The target was the hemerythrin HHE cation binding region from Gammaproteobacteria.

Target sequence: MKVVQQMNFIRWSDQYSVNIKLIDDQHKHLIKLINKMHEIILVGGNQKKVELIIEKLFEYTNYHFKTEEKLLETYSYPNWQIHRKEHDDLLKQLLKLKVRLVKGSTTVSLEVFAFLNNWLVNHILASDKKYSSYLNSKGVF

Starting nanobody, numbered sequentially along the chain: QVQLVESGGGLVQAGGSLRLSCAASGFILGFGVLYWYRQAPGKEREWVAAIIIRYGITEYADSVKGRFTISRDNAKNTVYLQMNSLKPEDTAVYYCYVLRDREYWGQGTQVTVSA

A model of the two together, with the target as the first chain:
Amino acid sequence: MKVVQQMNFIRWSDQYSVNIKLIDDQHKHLIKLINKMHEIILVGGNQKKVELIIEKLFEYTNYHFKTEEKLLETYSYPNWQIHRKEHDDLLKQLLKLKVRLVKGSTTVSLEVFAFLNNWLVNHILASDKKYSSYLNSKGVF
Amino acid sequence: QVQLVESGGGLVQAGGSLRLSCAASGFILGFGVLYWYRQAPGKEREWVAAIIIRYGITEYADSVKGRFTISRDNAKNTVYLQMNSLKPEDTAVYYCYVLRDREYWGQGTQVTVSA
Repeated sequence: MKVVQQMNFIRWSDQYSVNIKLIDDQHKHLIKLINKMHEIILVGGNQKKVELIIEKLFEYTNYHFKTEEKLLETYSYPNWQIHRKEHDDLLKQLLKLKVRLVKGSTTVSLEVFAFLNNWLVNHILASDKKYSSYLNSKGVF
Repeated sequence: QVQLVESGGGLVQAGGSLRLSCAASGFILGFGVLYWYRQAPGKEREWVAAIIIRYGITEYADSVKGRFTISRDNAKNTVYLQMNSLKPEDTAVYYCYVLRDREYWGQGTQVTVSA
């Protein structure tokens, strides 16, 4: 039984909102990319298509993290360095998986998808929610 | 036009050091991963090292771990590979590589390590 077949597509709902339009828009785009990767894997997309969507998702994840970190630092969010550490740990794990992918492992695309799908949802619902009220109190919506 | 250009290769004795450069033009390396590969004569191209350029987060092949270090200079849109304690088995053409909309490879730079 394949892990990908057991995982639901991520559907945006208000529970994901951090009440900051810029960040919510970027989270929606991340979800769209993850769902696109899910589609490509389910239909048996060739390895090159999987590699390209992983690269697009990786690049957007980095861009999104830069946006969050700049915002948290600019408004002096007390735990911004802890939040950055969480991003660094994710990127380190993703790099290890991407290295295995370029070395020709045939199962790594499934591992990358499962990791990102679970990590993104948990990060948004736990870590990103923690900064919501703080930034709103600084006038950031 | 998008280009990757390696430089810094040469001849060095075992135990010596070299620093390779990979300069990008036509795009900003920024948010991507840059990979170093090498290919010895008669062998398949093998992965050596990788860096998430924006964050400086790195990974290395076991054969070079502890001897090679990636760094970057974002202002120059350039990534470096510092190679220390070189061994004859490090002799190869070294390539930098990125995957964006398609694969981009540099032309390669020769590293020769004599006994």

Every structure and every effect on binding described here was computed rather than measured.

## Mutant 1: Ile57 to Tyr

The binder's Ile57, in CDR2, lay against the target's Asp88, Leu91 and Lys92. Changing it to Tyr was predicted to diminish binding sharply. No reliable docked arrangement emerged, perhaps because the large ring could not fit where a compact aliphatic side chain had.

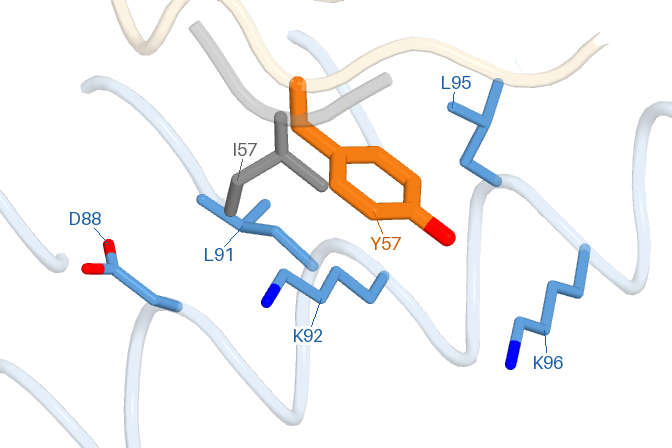
Ile57 to Tyr near Asp88, Leu91 and Lys92, with the old side chain gray, the new one orange and target residues blue. These views use one predicted model apiece and draw its polar contacts as dashes; a bond that most other predictions lack is treated as absent in the text.

## Mutant 2: Tyr35 to His, Glu103 to Arg

The binder's Tyr35 (CDR1), which touched target Val102, became His, and its Glu103 (CDR3), salt-bridged to target Lys48, became Arg. The pair underperformed badly in silico and could not be placed with confidence. His offers less nonpolar surface, and Arg could repel Lys48, but their effects could not be separated.

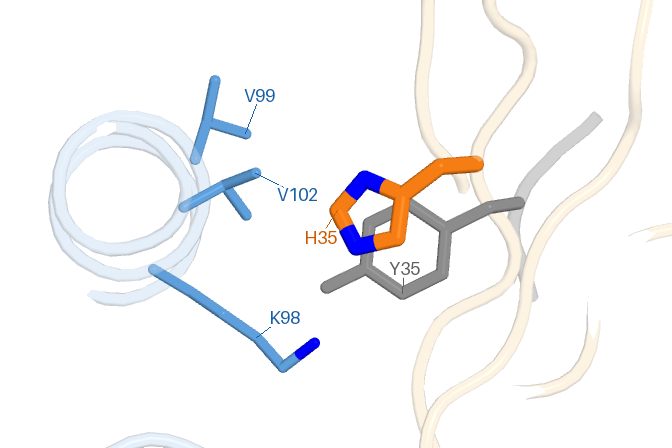
Tyr35 to His beside target Lys98, Val99 and Val102.

## Mutant 3: Tyr35 to Lys

Here the binder's Tyr35 alone was replaced, putting Lys in place of the ring that met target Val102. This was predicted to be very harmful, and the binding mode became uncertain. A flexible, charged chain was probably a poor partner for valine.

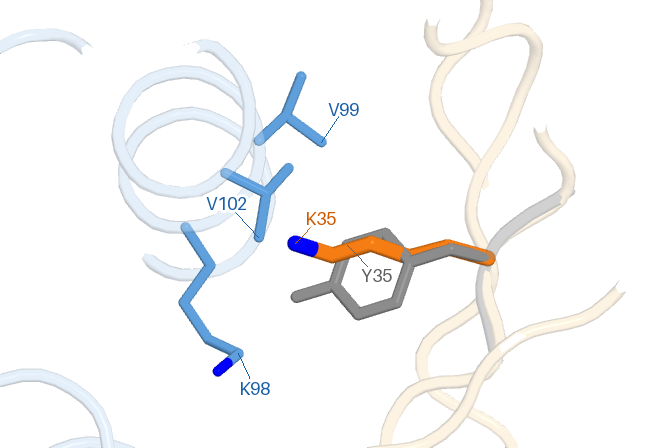
Tyr35 to Lys, laid onto the incumbent's pose, near target Lys98, Val99 and Val102.

## Mutant 4: Tyr35 to Arg, Arg100 to Glu

Arg replaced the binder's Tyr35, the partner of target Val102, while Glu replaced CDR3's Arg100, which had formed a salt bridge with target Glu59. Predicted binding fell steeply, with no dependable model of the complex. Losing the ring or setting one acid against another could each have been responsible.

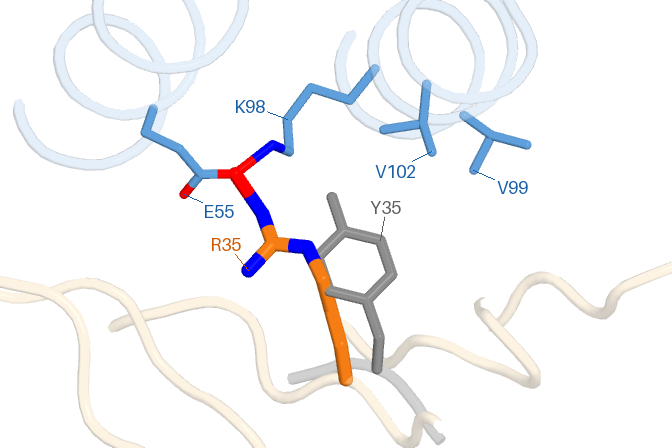
Tyr35 to Arg among target Glu55, Lys98, Val99 and Val102.

## Mutant 5: Arg54 to Lys, Glu103 to Asp

The binder's Arg54, in CDR2, pressed against the similarly charged target Lys66 and was changed to Lys. Its Glu103, paired with target Lys48, was shortened to Asp. Together the mutations were predicted to boost binding, and this mutant became the incumbent.

Asp103 kept the salt bridge. Lys54 still touched Lys66 without the close approach of positive charges, and the binder's Tyr55 now also rested on Lys66. Reduced repulsion was a plausible cause, although neither mutation was tested alone.

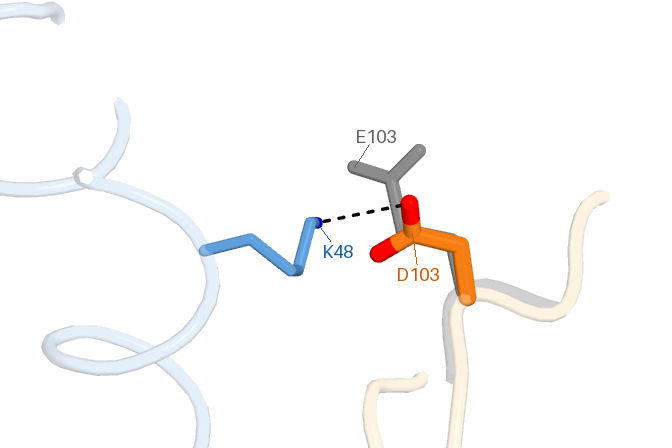
Glu103 to Asp opposite target Lys48.

## Mutant 6: Gly32 to Leu, Lys54 to Arg

The binder's Gly32 (CDR1), which only grazed target Glu55 and Glu59, became Leu, and Lys54, against target Lys66, reverted to Arg. The mutant underperformed the incumbent in silico. Leu32 lay on target Glu59 and Arg54 still met Lys66. A nonpolar group beside an acid may have been unfavorable, but the reversion could also have mattered.

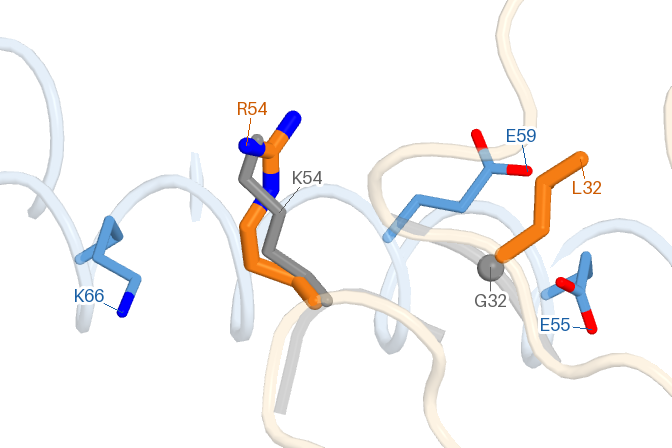
Lys54 to Arg and Gly32 to Leu, with target Glu55, Glu59 and Lys66.

## Mutant 7: Tyr35 to Trp

The binder's Tyr35, still on target Val102, was exchanged for the larger aromatic Trp. The prediction was a severe loss of binding, without a trustworthy pose. Since Trp fared as poorly as the mutants carrying His, Lys or Arg, the site seemed to need tyrosine's particular size and shape.

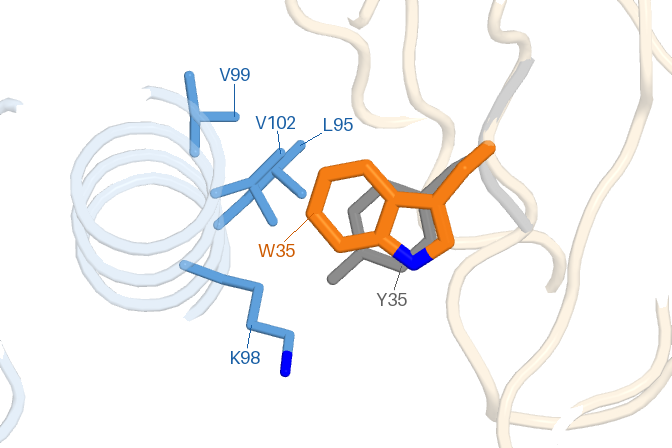
Tyr35 to Trp near target Leu95, Lys98, Val99 and Val102.

## Mutant 8: Gly32 to Ser, Ile52 to Leu

Ser replaced the binder's Gly32, at the fringe of target Glu55 and Glu59. Leu replaced CDR2's Ile52, which sat on target Phe58, Leu91 and Leu95. The combination was predicted to be harmful.

Ser32 only brushed target Glu59, while the new Leu kept Phe58 and Leu91 but traded Leu95 for polar Asn62. Either that shift or the loss of glycine's backbone freedom might have been the cause.

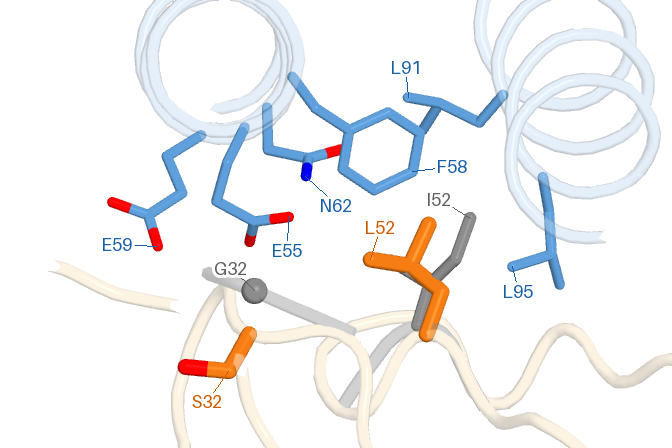
Ile52 to Leu and Gly32 to Ser, with target Phe58, Glu59, Asn62, Leu91 and Leu95.

## Mutant 9: Val33 to Tyr

The binder's Val33, in CDR1, nestled among target Phe58, Leu95 and Lys98. With Tyr there, the design underperformed by a wide margin in silico and had no convincing docked position. A space that suited valine was probably too tight for an aromatic ring.

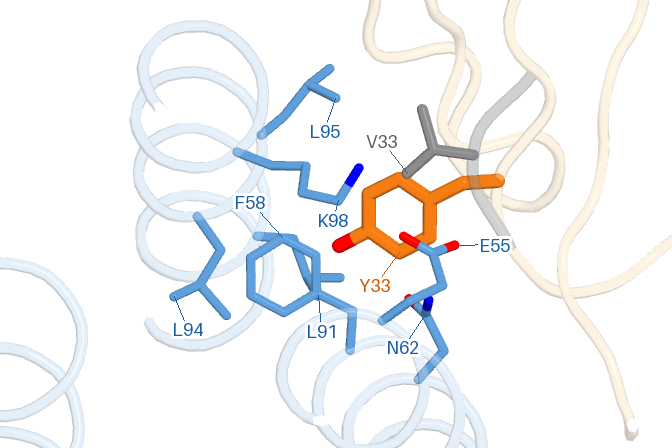
Val33 to Tyr among target Phe58, Leu95 and Lys98.

## Mutant 10: Phe31 to Leu

The binder's Phe31 (CDR1) covered target Asn62, Tyr63 and Lys66, and its backbone hydrogen-bonded to Asn62. Mutation to Leu was predicted to diminish binding greatly.

Leu31 merely skimmed target Phe58, Glu59 and Asn62, and the hydrogen bond disappeared. The binder's Tyr55 also lost its packing on Lys66, as did Ile57 on Leu91. The broad ring apparently helped seat CDR2 as well as its own loop.

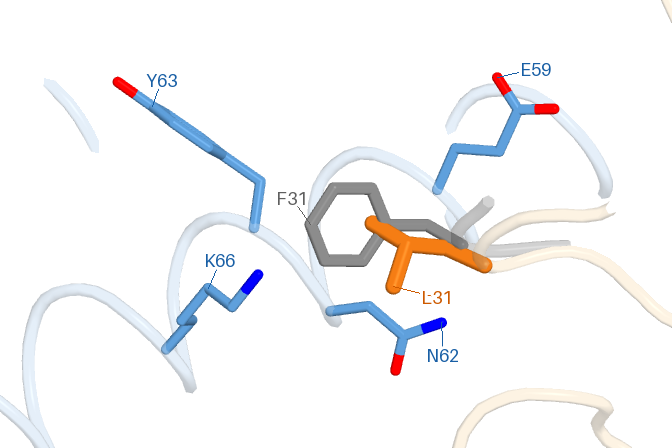
Phe31 to Leu beside target Glu59, Asn62, Tyr63 and Lys66.

## Mutant 11: Asp101 to Asn

The binder's Asp101, in CDR3, had only a glancing contact with target Leu52. Swapping it for neutral Asn was predicted to be harmful. That contact stayed marginal, and the binder's Tyr55 gained a hydrogen bond to the backbone of target Lys66, so the contacts did not explain the decline.

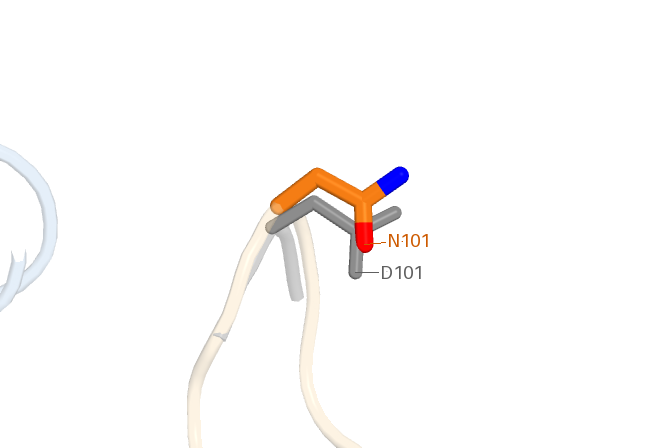
Asp101 to Asn, with no target residue close enough to be drawn.

## Mutant 12: Ile53 to Pro

The binder's Ile53, in CDR2, had no lasting contact with the target and was changed to Pro. This mutant outperformed the incumbent in silico and replaced it.

Pro53 likewise stayed clear of the target. Elsewhere, the binder's Phe31 gained contact with target Glu59 and Tyr55 hydrogen-bonded to the backbone of Lys66, while Ile52 let go of Leu91. Proline restricts the backbone, so it may have held the loop in a favorable shape.

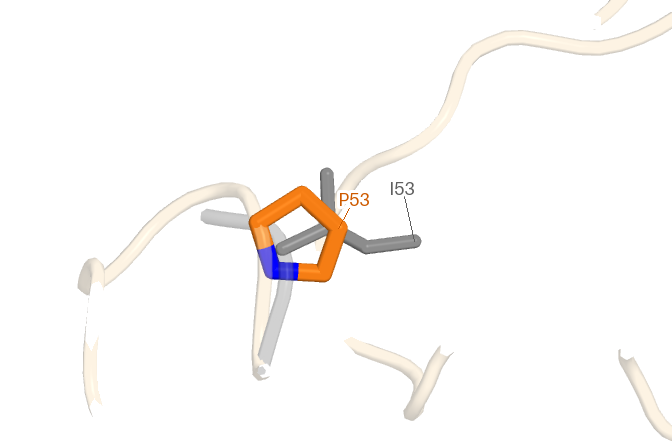
Ile53 to Pro, with no target residue near enough to appear.

## Mutant 13: Asp103 to Ser

Ser was substituted for the binder's Asp103, the salt-bridge partner of target Lys48. Binding was predicted to diminish. Ser103 hardly reached Lys48, and the binder's Tyr55 no longer packed against Lys66. The negative charge, supplied earlier by either Glu or Asp, was probably what this position contributed.

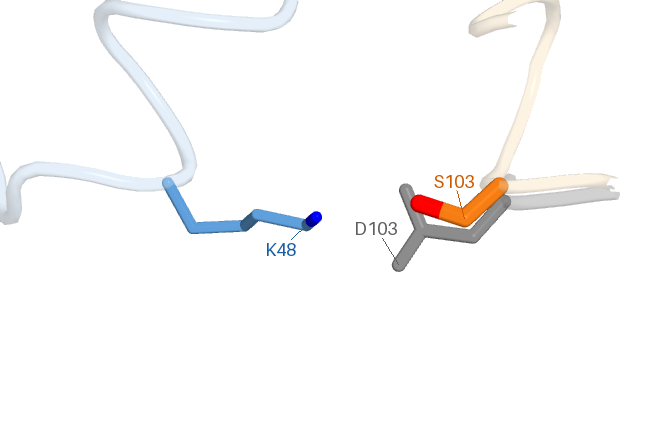
Asp103 to Ser opposite target Lys48.

## Mutant 14: Phe31 to Met

The binder's Phe31, now spanning target Glu59, Asn62, Tyr63 and Lys66, was changed to Met. The result underperformed in silico.

Met31 retained the backbone hydrogen bond and packing with Asn62 alone. The binder's Tyr55 lost its hold on Lys66, and Lys54 came close to that like charge. As with Leu, a nonpolar chain seemed unable to stand in for the flat ring.

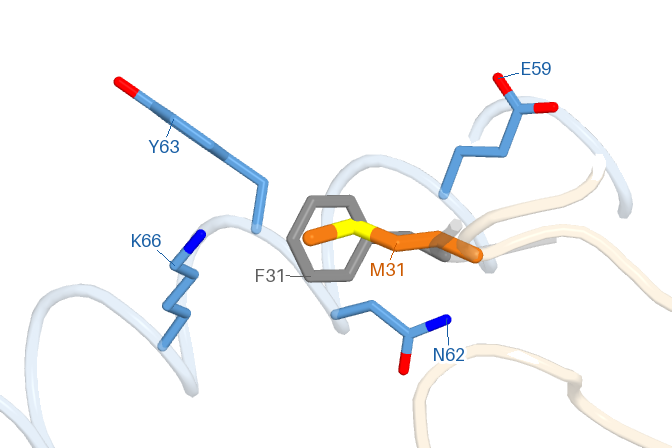
Phe31 to Met near target Glu59, Asn62, Tyr63 and Lys66.

## Mutant 15: Tyr55 to Arg

The binder's Tyr55 (CDR2) touched target Asn62, Lys66, Glu69 and Leu91, with hydrogen bonds to Glu69 and the backbone of Lys66. Replacing it with Arg was predicted to be helpful, making this the new incumbent.

Arg55 still lay along Asn62, Lys66 and Leu91, and it formed salt bridges with both Glu69 and Asp88. These presumably outweighed its proximity to the target's positive Lys66 and Arg84.

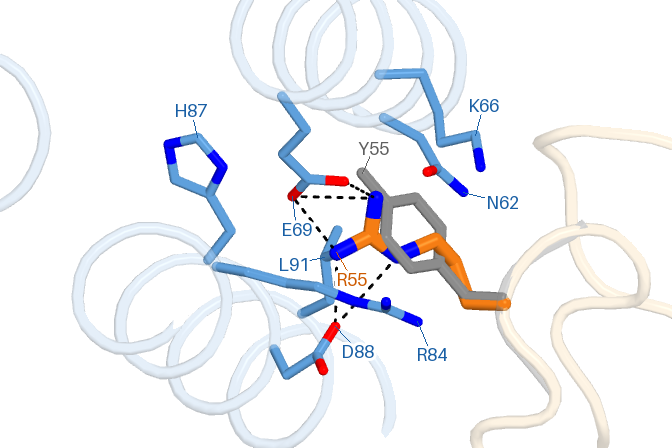
Tyr55 to Arg among target Asn62, Lys66, Glu69, Arg84, Asp88 and Leu91.

## Mutant 16: Gly32 to Ala, Arg55 to Lys

The binder's Gly32, in faint contact with target Glu55, Phe58 and Glu59, became Ala, and Arg55, bridging target Glu69 and Asp88, became Lys. The two changes together were predicted to diminish binding.

Ala32 made little contact. Lys55 kept both salt bridges and Leu91 but left Asn62 and Lys66. The binder's Phe31 lost its hydrogen bond to Asn62, although Arg100 regained its salt bridge with target Glu59. Reduced packing or a disturbed CDR1 backbone could each have accounted for the result.

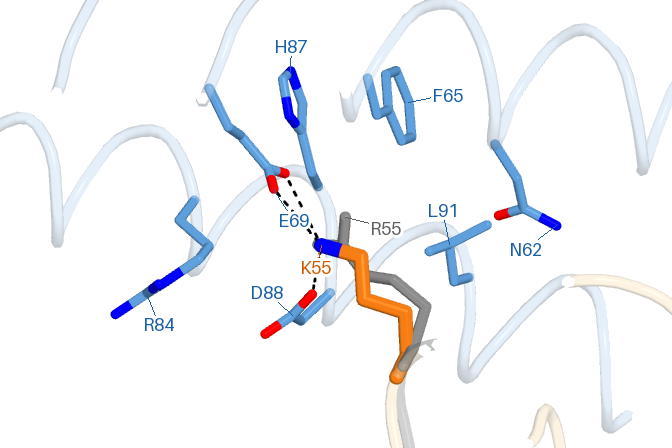
Arg55 to Lys near target Asn62, Glu69, Asp88 and Leu91.

## Mutant 17: Ile52 to Asn

The binder's Ile52, resting on target Phe58 and Leu95, was replaced by polar Asn. The mutation was predicted to be harmful.

Asn52 kept Phe58 and hydrogen-bonded to target Asn62, but it lost Leu95, as Leu had at this position. The binder's Ile57 also parted from target Asp88, and Leu99 from target Glu55. The new hydrogen bond probably did not repay the lost packing.

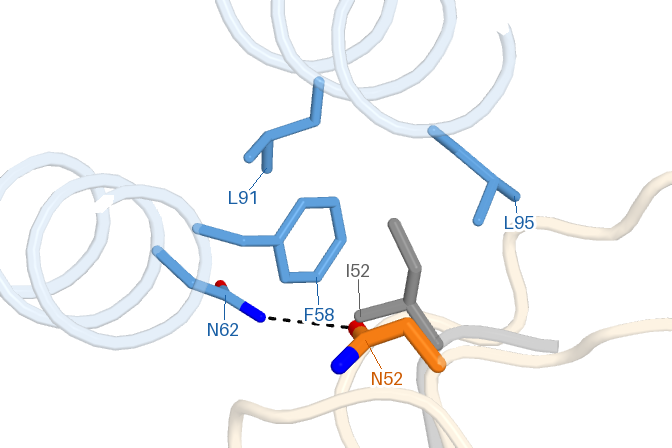
Ile52 to Asn beside target Phe58, Asn62, Leu91 and Leu95.

## Mutant 18: Asp101 to Glu

The binder's Asp101, scarcely in touch with target Leu52, was lengthened to Glu. This was predicted to be harmless, with binding about unchanged, and the incumbent stayed. Glu101 remained peripheral. Set beside the Asn result, this suggested that charge mattered more than length here, although no charged partner on the target was evident.

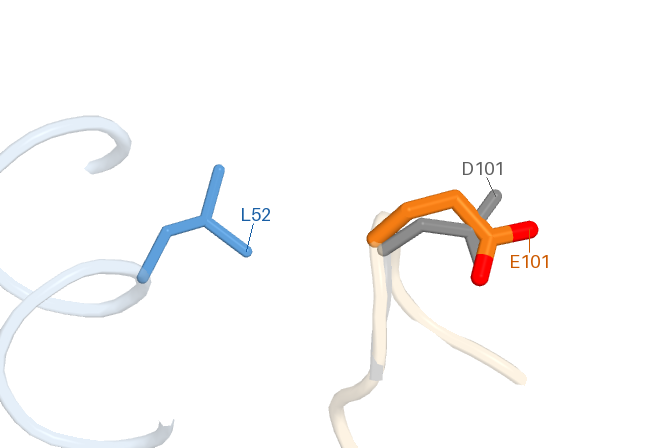
Asp101 to Glu near target Leu52.

## The final design and the target's preferences

The best design was mutant 15, which carried Ile53 to Pro, Arg54 to Lys, Tyr55 to Arg and Glu103 to Asp. It far outperformed the starting nanobody in silico, and its interface was modelled with confidence.

Final sequence: QVQLVESGGGLVQAGGSLRLSCAASGFILGFGVLYWYRQAPGKEREWVAAIIPKRGITEYADSVKGRFTISRDNAKNTVYLQMNSLKPEDTAVYYCYVLRDRDYWGQGTQVTVSA

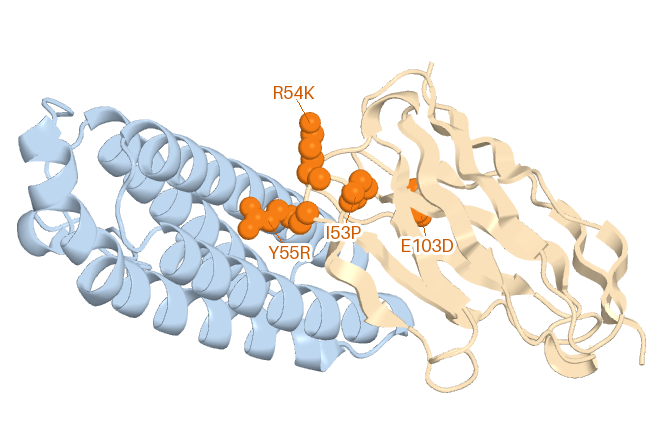
The whole final complex, with the target pale blue, the binder pale orange and side chains that differ from the start as orange spheres.

The predictions favored closely fitted side chains on this helical surface: the binder's Phe31 over target Asn62, Tyr63 and Lys66, Val33 and Ile52 on Phe58 and Leu95, Tyr35 on Val102, and Ile57 by Leu91. The binder's Trp47, Thr58, Glu59 and Leu99 also made contacts but were never varied.

Around that core, they favored complementary charge, with Arg at binder position 55 for target Glu69 and Asp88, and an acid at 103 for Lys48. An acid at 101 and Pro at 53 were preferred despite little or no contact, while Lys54 and Asp103 were supported only as a pair.

The changes to avoid, by these predictions, were bulky rings at binder positions 33 and 57, replacing Phe31 or Tyr35, a polar residue at 52, and removing the negative charge at 101 or 103. Keeping Gly32 also looked prudent, although it was only ever changed alongside another residue.